Student: The target is a probable chorismate pyruvate-lyase from bacteria, and the binder is a nanobody.

Target sequence: MTNWHLATSTMAPWRPWLIHHGSLTRLLSSRFPDFNVRRLRQAFDLPYRDEVAPLGLGGHERALVREVLLRSGSVPLVYAHTVIPSACLRGPWRQLAGLGNQSLGATLFADPRVERFPLAFRRVSRRHPLYLAAAPYLTEPAAALWARRSQFALAGHRLMVTEVFLPSVIRP

Starting nanobody: QVQLVETGGGLVQPGGSLRLSCTASGFDFSKYVMTWYRQAPGKQRELVAVIFATGGYTNYTDSVRGRFTISRDNTKNMVYLQMNSLKPEDTAVYYCNVANRDSWGQGTQVTVSS

In silico complex, binder last:
């Protein structure tokens, strides 16, 4: 599959992880020992091409890109890629510019004013920039990786969170 | 202790070539994905290339695809970056890294200038 889509039956064995409605951070911390978050990068950069239209960005518009690795001890579980448009940082999401090493997921699910949009899914092939970004953390070759994404809005300003699941999630 | 030593940088004219080398120690090199990053002045490090433990998978950031080639020699605990058709925007300190570690070497400077 080459586009973002709704959940399908062909997502097994990944499906229970992919369709989880609550905080992925809370789910992972309950299932894996020594859960931790490692910030990889936070910088203004161009979003990926498939992120531009959903966020209403112009073709040359930079956004704050935040990348983290969700881990069990030193074992990578999920690579997360967050795009925060500049308008969000000048407005209701302005505290996210100073978030540092804190969990974005904890912030997003703690505030009842935040609206979460439906999850979308895809397999990212080796040609997708999400694959390149996640590849350093693979322990084995993979032809493609499952990813999910959703948007969050506060006072009408949207950001996008994309999570790429690494094989260690389904291999105890 | 993980140690990573980068060599092979230098000053080169646009269109030129360089081959970077990285010697790795302190871990079982043959089991780990290796990467090259670069950092230009005033910018954050960016991923350049990745190579799997077996050498069967490589990938590149778009700006270097077709010009750079990552390779490895597991018998010598070395990873390489062949850089062809160099451009001024490739000017940076280049670092190798073992996946999922916070250990960094000193890097090797690549300067592409007329």
């Amino acid at each position: 599959m080459t586009n973002w889509h709704l959940a399908t039956s062909t997502m097994a064995p990944w499906r229970p992880w992919l369709i989880h409605h609550g905080s992925l951070t809370r789910l992972l911390s309950s299932r894996f020992p020594d859960f931790n978050v490692r910030r990889l990068r936070q910088a203004f950069d161009l979003p990926y091409r498939d992120e531009v239209a959903p966020l209403g960005l112009g073709g040359h518009e930079r956004a704050l890109v935040r990348e983290v690795l969700l881990r069990s001890g030193s074992v990578p579980l999920v690579y997360a890629h967050t795009v925060i448009p500049s308008a969000c940082l000048r407005g209701p999401w302005r505290q996210l510019a100073g978030l540092g090493n804190q969990s974005l997921g904890a912030t997003l699910f703690a505030d009842p004013r935040v609206e979460r949009f439906p999850l979308a899914f895809r397999r990212v092939s080796r040609r997708h920039p999400l694959y390149l970004a996640a590849a350093p953390y693979l322990t084995e070759p993979a032809a493609a990786l499952w990813a999910r994404r959703s948007q969050f809005a506060l006072a009408g300003h949207r950001l996008m969170v994309t999570e790429v699941f690494l094989p260690s999630v389904i291999r105890p | 202790q993980v140690q990573l030593v980068e060599t092979g940088g230098g000053l080169v004219q646009p269109g030129g070539s360089l081959r970077l080398s990285c010697t790795a120690s302190g871990f079982d090199f043959s089991k780990y994905v290796m990467t090259w990053y670069r950092q230009a002045p005033g910018k954050q490090r960016e991923l350049v290339a990745v190579i799997f433990a077996t050498g069967g998978y490589t990938n590149y950031t778009d700006s270097v695809r077709g010009r750079f080639t990552i390779s490895r020699d597991n018998t010598k605990n070395m990873v390489y970056l062949q850089m062809n058709s160099l451009k001024p925007e490739d000017t940076a300190v280049y670092y190798c890294n073992v996946a999922n570690r916070d250990s960094w070497g000193q890097g090797t400077q690549v300067t592409v200038s007329s």

Tutor: All the structures and binding effects we discuss are computed, and none is measured.

Student: Numbering sequentially along each chain, what does D102E do to the nanobody?

Tutor: It is predicted to be harmless, with no real gain. Asp102, in CDR3, forms a salt bridge with Arg38 on a strand of the target. Glutamate keeps that bridge and also rests against the arginine, so either acid seems to serve. The starting design remains the running best.

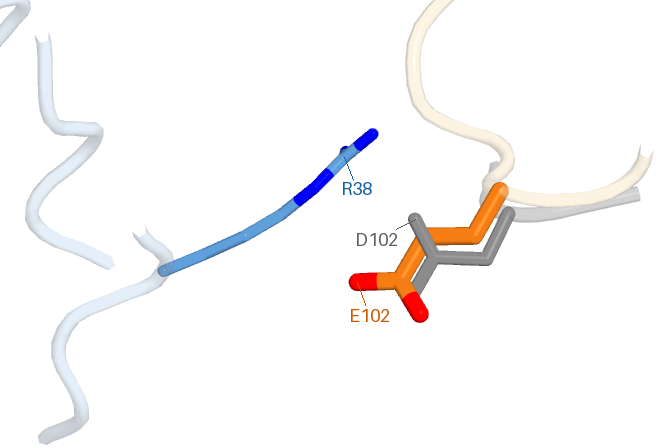
D102E beside the target's Arg38, with the old side chain in gray, the new one in orange and target residues in blue. These views use one predicted model apiece and draw its polar contacts as dashes; the text goes by what most predictions agree on, which may be fewer bonds.

Student: What about F52M/N100D?

Tutor: The calculation disfavors the pair. Phe52 in CDR2 lies against the target's Leu138, Glu140 and Pro141, while Asn100 in CDR3 hydrogen-bonds to the target's Ser74 backbone and touches Pro76. The variant has no reliable pose. Methionine gives up a flat ring, and aspartate cannot donate a hydrogen bond as asparagine can, so either could be responsible.

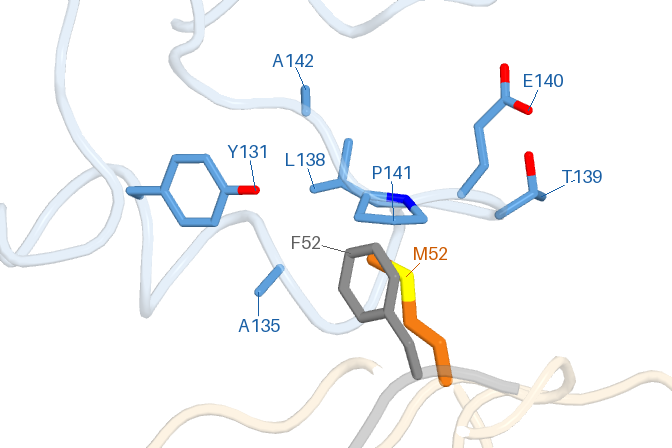
F52M with nearby target residues, including Leu138, Glu140 and Pro141.

Student: And D102Y?

Tutor: That is expected to reduce affinity. Tyrosine removes the charge that pairs with the target's Arg38 and adds a bulky ring. No dependable pose emerges, so lost attraction and poor fit are both possible causes.

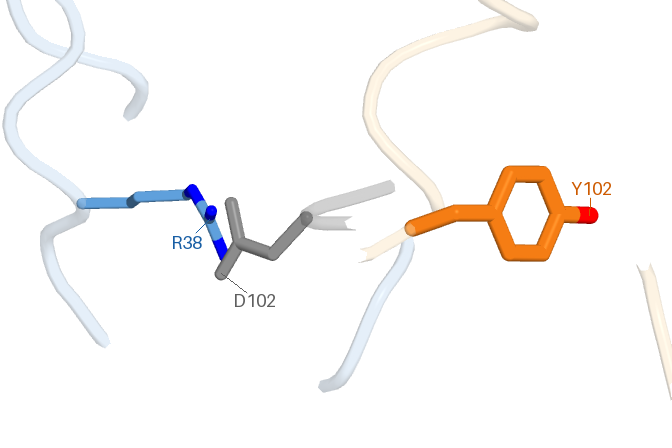
D102Y beside the target's Arg38.

Student: How does Y57F/N59W fare?

Tutor: It is predicted to destabilize the complex greatly. In CDR2, Tyr57 leans on the target's Arg126 and Tyr131, and Asn59 hydrogen-bonds to the Arg126 backbone while touching Leu132. The variant's placement is uncertain. A large tryptophan displacing that hydrogen bond is a plausible cause, but the tyrosine loses its hydroxyl at the same time.

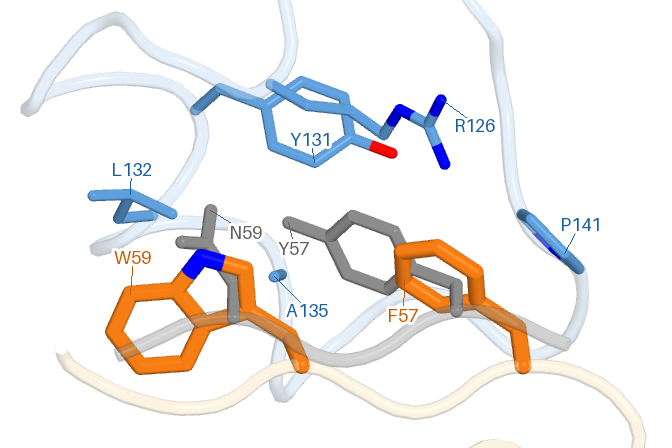
Y57F/N59W among target residues including Arg126, Tyr131 and Leu132.

Student: What happens with V50Q?

Tutor: The change is predicted to be harmful. Val50 in CDR2 sits against Ala135 on a target helix, and with glutamine the binder finds no convincing position. A longer, polar side chain probably suits this nonpolar spot poorly. The starting design is still the running best.

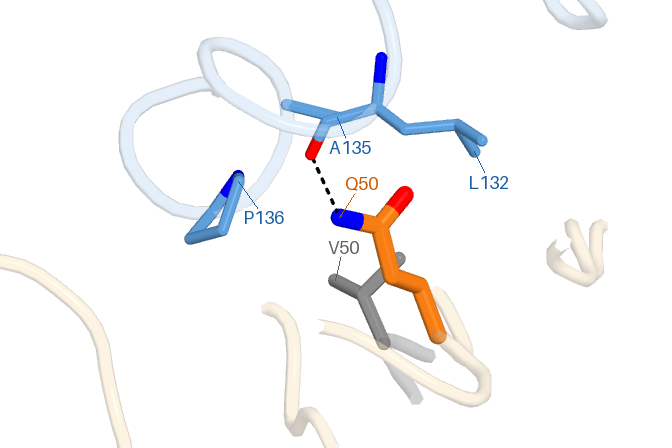
V50Q facing the target's Leu132, Ala135 and Pro136.

Student: What do the predictions say about F52Y/T54S?

Tutor: This pair is strongly favored by the calculation and becomes the running best. Tyr52 keeps the ring's contacts with the target's Leu138, Glu140 and Pro141, and adds a hydrogen bond to the Ala135 backbone. The binder's Thr58 gains a backbone hydrogen bond to the target's Arg126, while Tyr57 leaves that arginine and framework Leu47 leaves the target's Pro136.

Neither threonine nor serine at position 54 makes steady contact. That suggests the tyrosine hydroxyl matters most, although these two CDR2 changes are not tested apart.

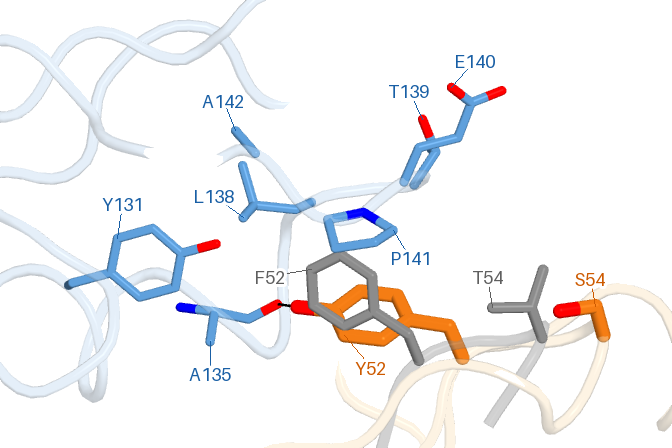
F52Y/T54S with target residues including Ala135, Leu138, Glu140 and Pro141.

Student: Building on that, what does V33I/Y52R do?

Tutor: A large loss of affinity is expected. Val33 in CDR1 rests on the target's Pro136, and isoleucine adds bulk there. Arginine replaces the Tyr52 ring with a flexible, charged chain. Even with the target's Glu140 nearby, no trustworthy pose results, and the blame cannot be divided between the changes.

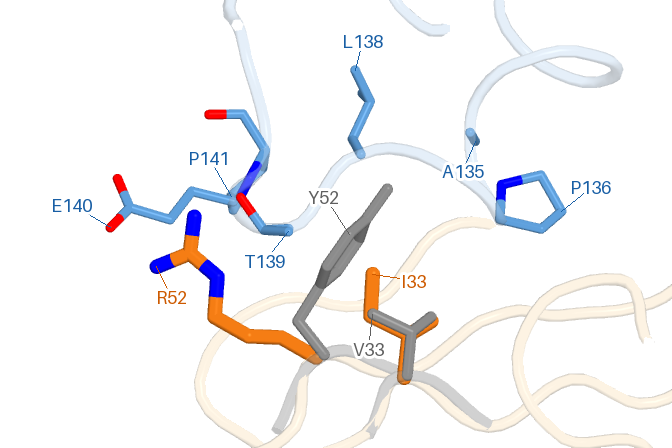
V33I/Y52R laid onto the earlier design's pose, near the target's Ala135, Pro136 and Leu138 to Pro141.

Student: What about D28T/R101S?

Tutor: The calculation is indifferent to it. Position 28 in CDR1 makes no steady contact with either residue. In CDR3, Ser101 gains a backbone hydrogen bond to the target's Arg38, as does Asn100, while Ala99 loses one and Asp102 packs less closely. Leu47 also returns to the target's Pro136. The contacts seem to be traded without net benefit, and the running best stands.

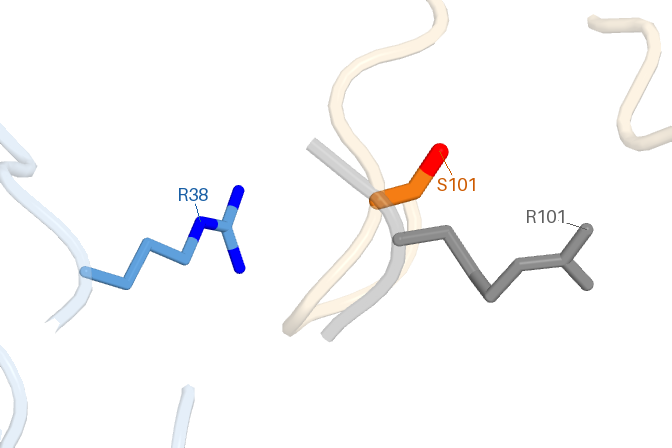
R101S beside the target's Arg38.

Student: And V50I/D102G?

Tutor: Together they are predicted to be harmless, but no improvement. Val50 only grazes the target's Ala135 and Pro136 in the running best, and isoleucine settles against both, though the binder's Val33 loses its contact with Pro136. Gly102 gives up the salt bridge to Arg38. Either that bridge is dispensable here or the extra packing compensates for it. The pair is not carried forward.

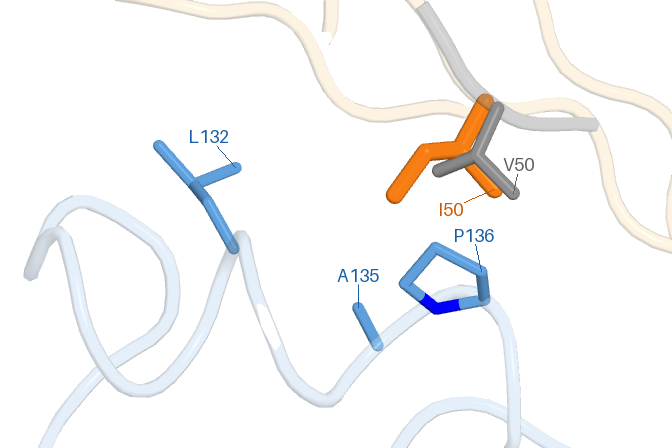
V50I facing the target's Leu132, Ala135 and Pro136.

Student: How does Y57V compare?

Tutor: Predicted affinity stays about level. Tyr57 now rests on the target's Pro141, and the much smaller valine does the same. This position apparently has no need of an aromatic ring. The running best is unchanged.

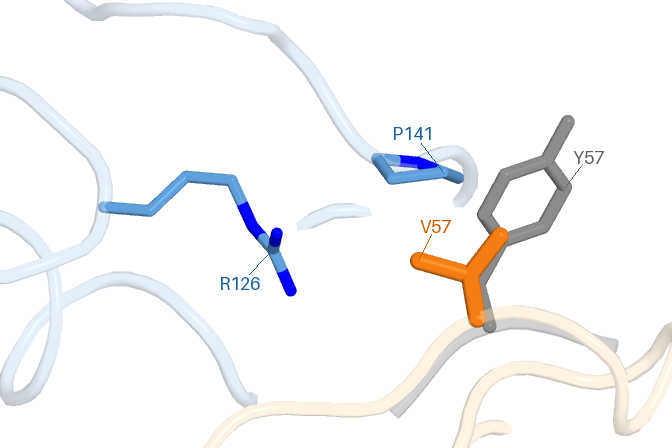
Y57V near the target's Arg126 and Pro141.

Student: What comes of Y52T/Y57M?

Tutor: It is strongly disfavored, and the modelled binder shifts. Thr52 has neither the hydrogen bond to the target's Ala135 nor the packing along Leu138, Glu140 and Pro141, and it merely brushes Arg126, Tyr131 and Leu132. Met57 moves from Pro141 to Arg126, Arg127 and Leu132. The binder's Thr58 loses its hydrogen bond, and CDR1 and Leu47 rearrange their contacts. Threonine is probably too short to anchor CDR2, though methionine may contribute.

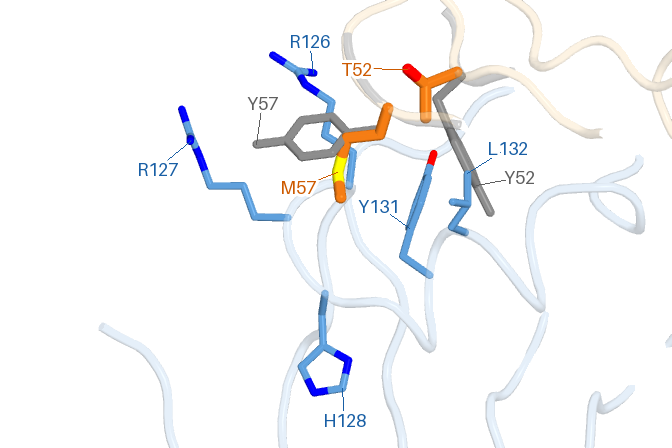
Y52T/Y57M with the old binder laid onto the new pose, near the target's Arg126, Arg127, Tyr131 and Leu132.

Student: What is the effect of T35W?

Tutor: Tryptophan here is predicted to be very harmful. Thr35, at the end of CDR1, sits against the target's Pro136, and the variant cannot be placed with confidence. There is probably no room for a double ring between the nanobody and the helix.

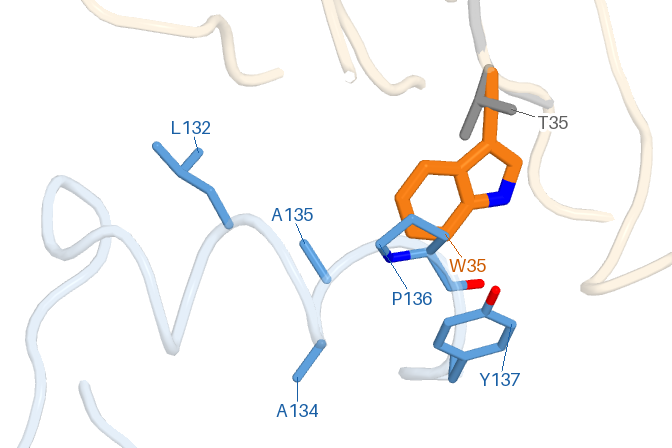
T35W laid onto the earlier design's pose, beside the target's Leu132 and Ala134 to Tyr137.

Student: And Y57G?

Tutor: It is expected to enhance affinity, and this design becomes the running best. Glycine keeps only a faint touch on the target's Pro141, where tyrosine packed, while the binder's Leu47 regains contact with Pro136. These contacts do not fully explain the gain. Since valine makes no difference, glycine's backbone freedom or complete lack of a side chain may let CDR2 settle better.

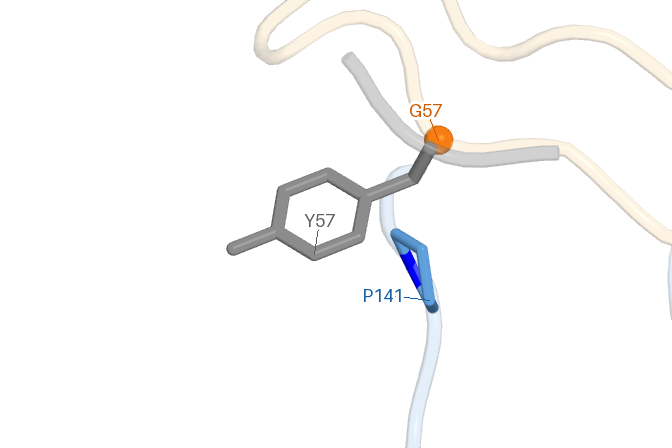
Y57G beside the target's Pro141.

Student: From there, what does Y52D do?

Tutor: The calculation disfavors it heavily. Tyr52 hydrogen-bonds to the target's Ala135 backbone and lies along the whole stretch from Leu138 to Pro141. Asp52 instead forms a salt bridge with the target's Arg126, in a different pose. One new charge pair apparently cannot replace the ring's fit, and the target's Glu140 may repel an acid at the original site.

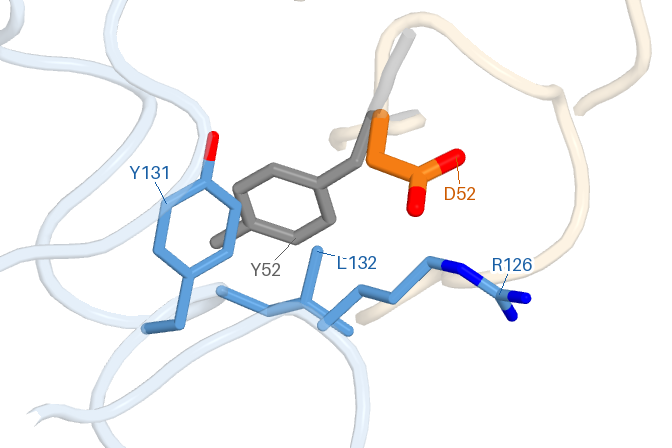
Y52D with the old binder laid onto the new pose, near the target's Arg126, Tyr131 and Leu132.

Student: What about Y52N?

Tutor: That is predicted to destabilize the complex severely, leaving no reliable pose. Asparagine is uncharged, so charge alone is unlikely to explain the aspartate result. It can form hydrogen bonds, but probably lacks the reach and surface to engage both the target's Ala135 and the adjoining loop.

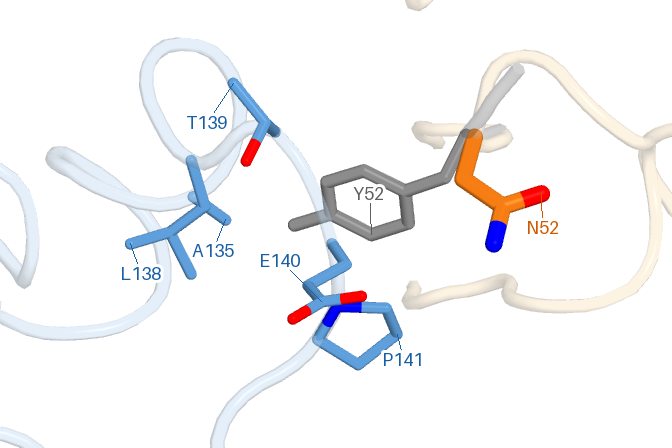
Y52N laid onto the earlier design's pose, near the target's Ala135 and Leu138 to Pro141.

Student: How does N100Q fare?

Tutor: No appreciable change in affinity is expected. Asn100 hydrogen-bonds to the target's Ser74 backbone and touches Pro76 and Tyr137. The longer glutamine gives these up for glancing contacts with Arg38 and Pro136 to Thr139, and the binder's Leu47 slips off Pro136. The Ser74 bond therefore seems replaceable. The running best keeps asparagine.

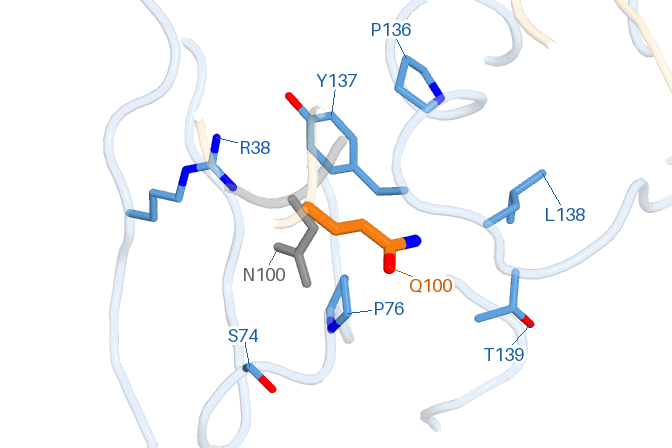
N100Q among target residues including Arg38, Ser74, Pro76 and Tyr137.

Student: And Y52N/R101Y?

Tutor: The pair is predicted to be very harmful, with no settled pose. It removes the Tyr52 ring and alters Arg101, whose backbone hydrogen-bonds to the target's Arg38. Y52N alone already causes a large predicted loss, so we learn only that Tyr101 does not rescue it.

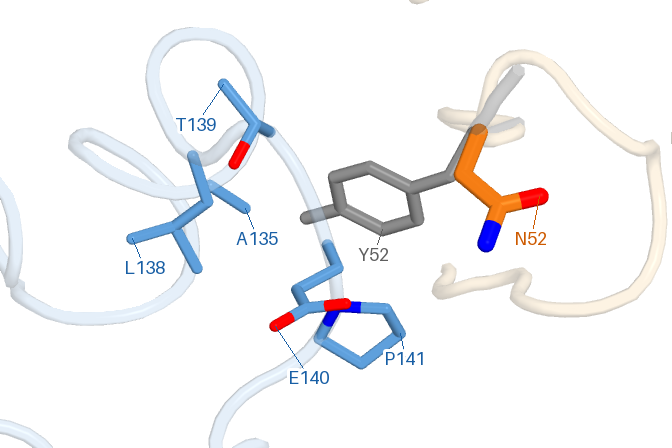
Y52N laid onto the earlier design's pose, beside the target's Ala135 and Leu138 to Pro141.

Student: Which design is best overall?

Tutor: The one carrying F52Y/T54S/Y57G. The calculation favors it far above the start and models its interface with confidence.

Final nanobody: QVQLVETGGGLVQPGGSLRLSCTASGFDFSKYVMTWYRQAPGKQRELVAVIYASGGGTNYTDSVRGRFTISRDNTKNMVYLQMNSLKPEDTAVYYCNVANRDSWGQGTQVTVSS

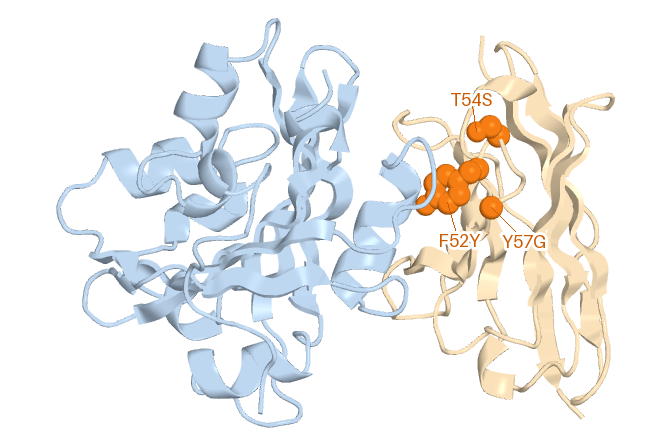
The whole final complex, with the target in pale blue, the binder in pale orange and the side chains that differ from the start as orange spheres.

Student: So what does this target want from a binder?

Tutor: Above all, the predictions favor tyrosine at binder position 52, with its ring along the target's Leu138 to Pro141 loop and a hydrogen bond to the Ala135 backbone. Every design that replaces this tyrosine fares much worse.

Around the target's Ala135 and Pro136, they favor the modestly sized Val33, Thr35, Leu47, Val50 and Ala99. Isoleucine at 50 is tolerated in the one pair tried, whereas glutamine there and tryptophan at 35 are best avoided. At 57, glycine is preferred to tyrosine or valine. Its neighbors Thr58 and Asn59 hydrogen-bond to the target's Arg126, and the design with tryptophan at 59 is strongly disfavored. Framework Asp62 pairs with the target's Arg127, which also lies close to the like-charged Arg65 of the binder, but neither position is tested.

CDR3, facing the target's Arg38 and Ser74, looks more forgiving. The predictions accept asparagine or glutamine at 100 and either acid at 102, though they disfavor tyrosine at 102. Overall, they favor one well-seated aromatic ring, hydrogen bonds to the target's backbone and little extra bulk against the helix.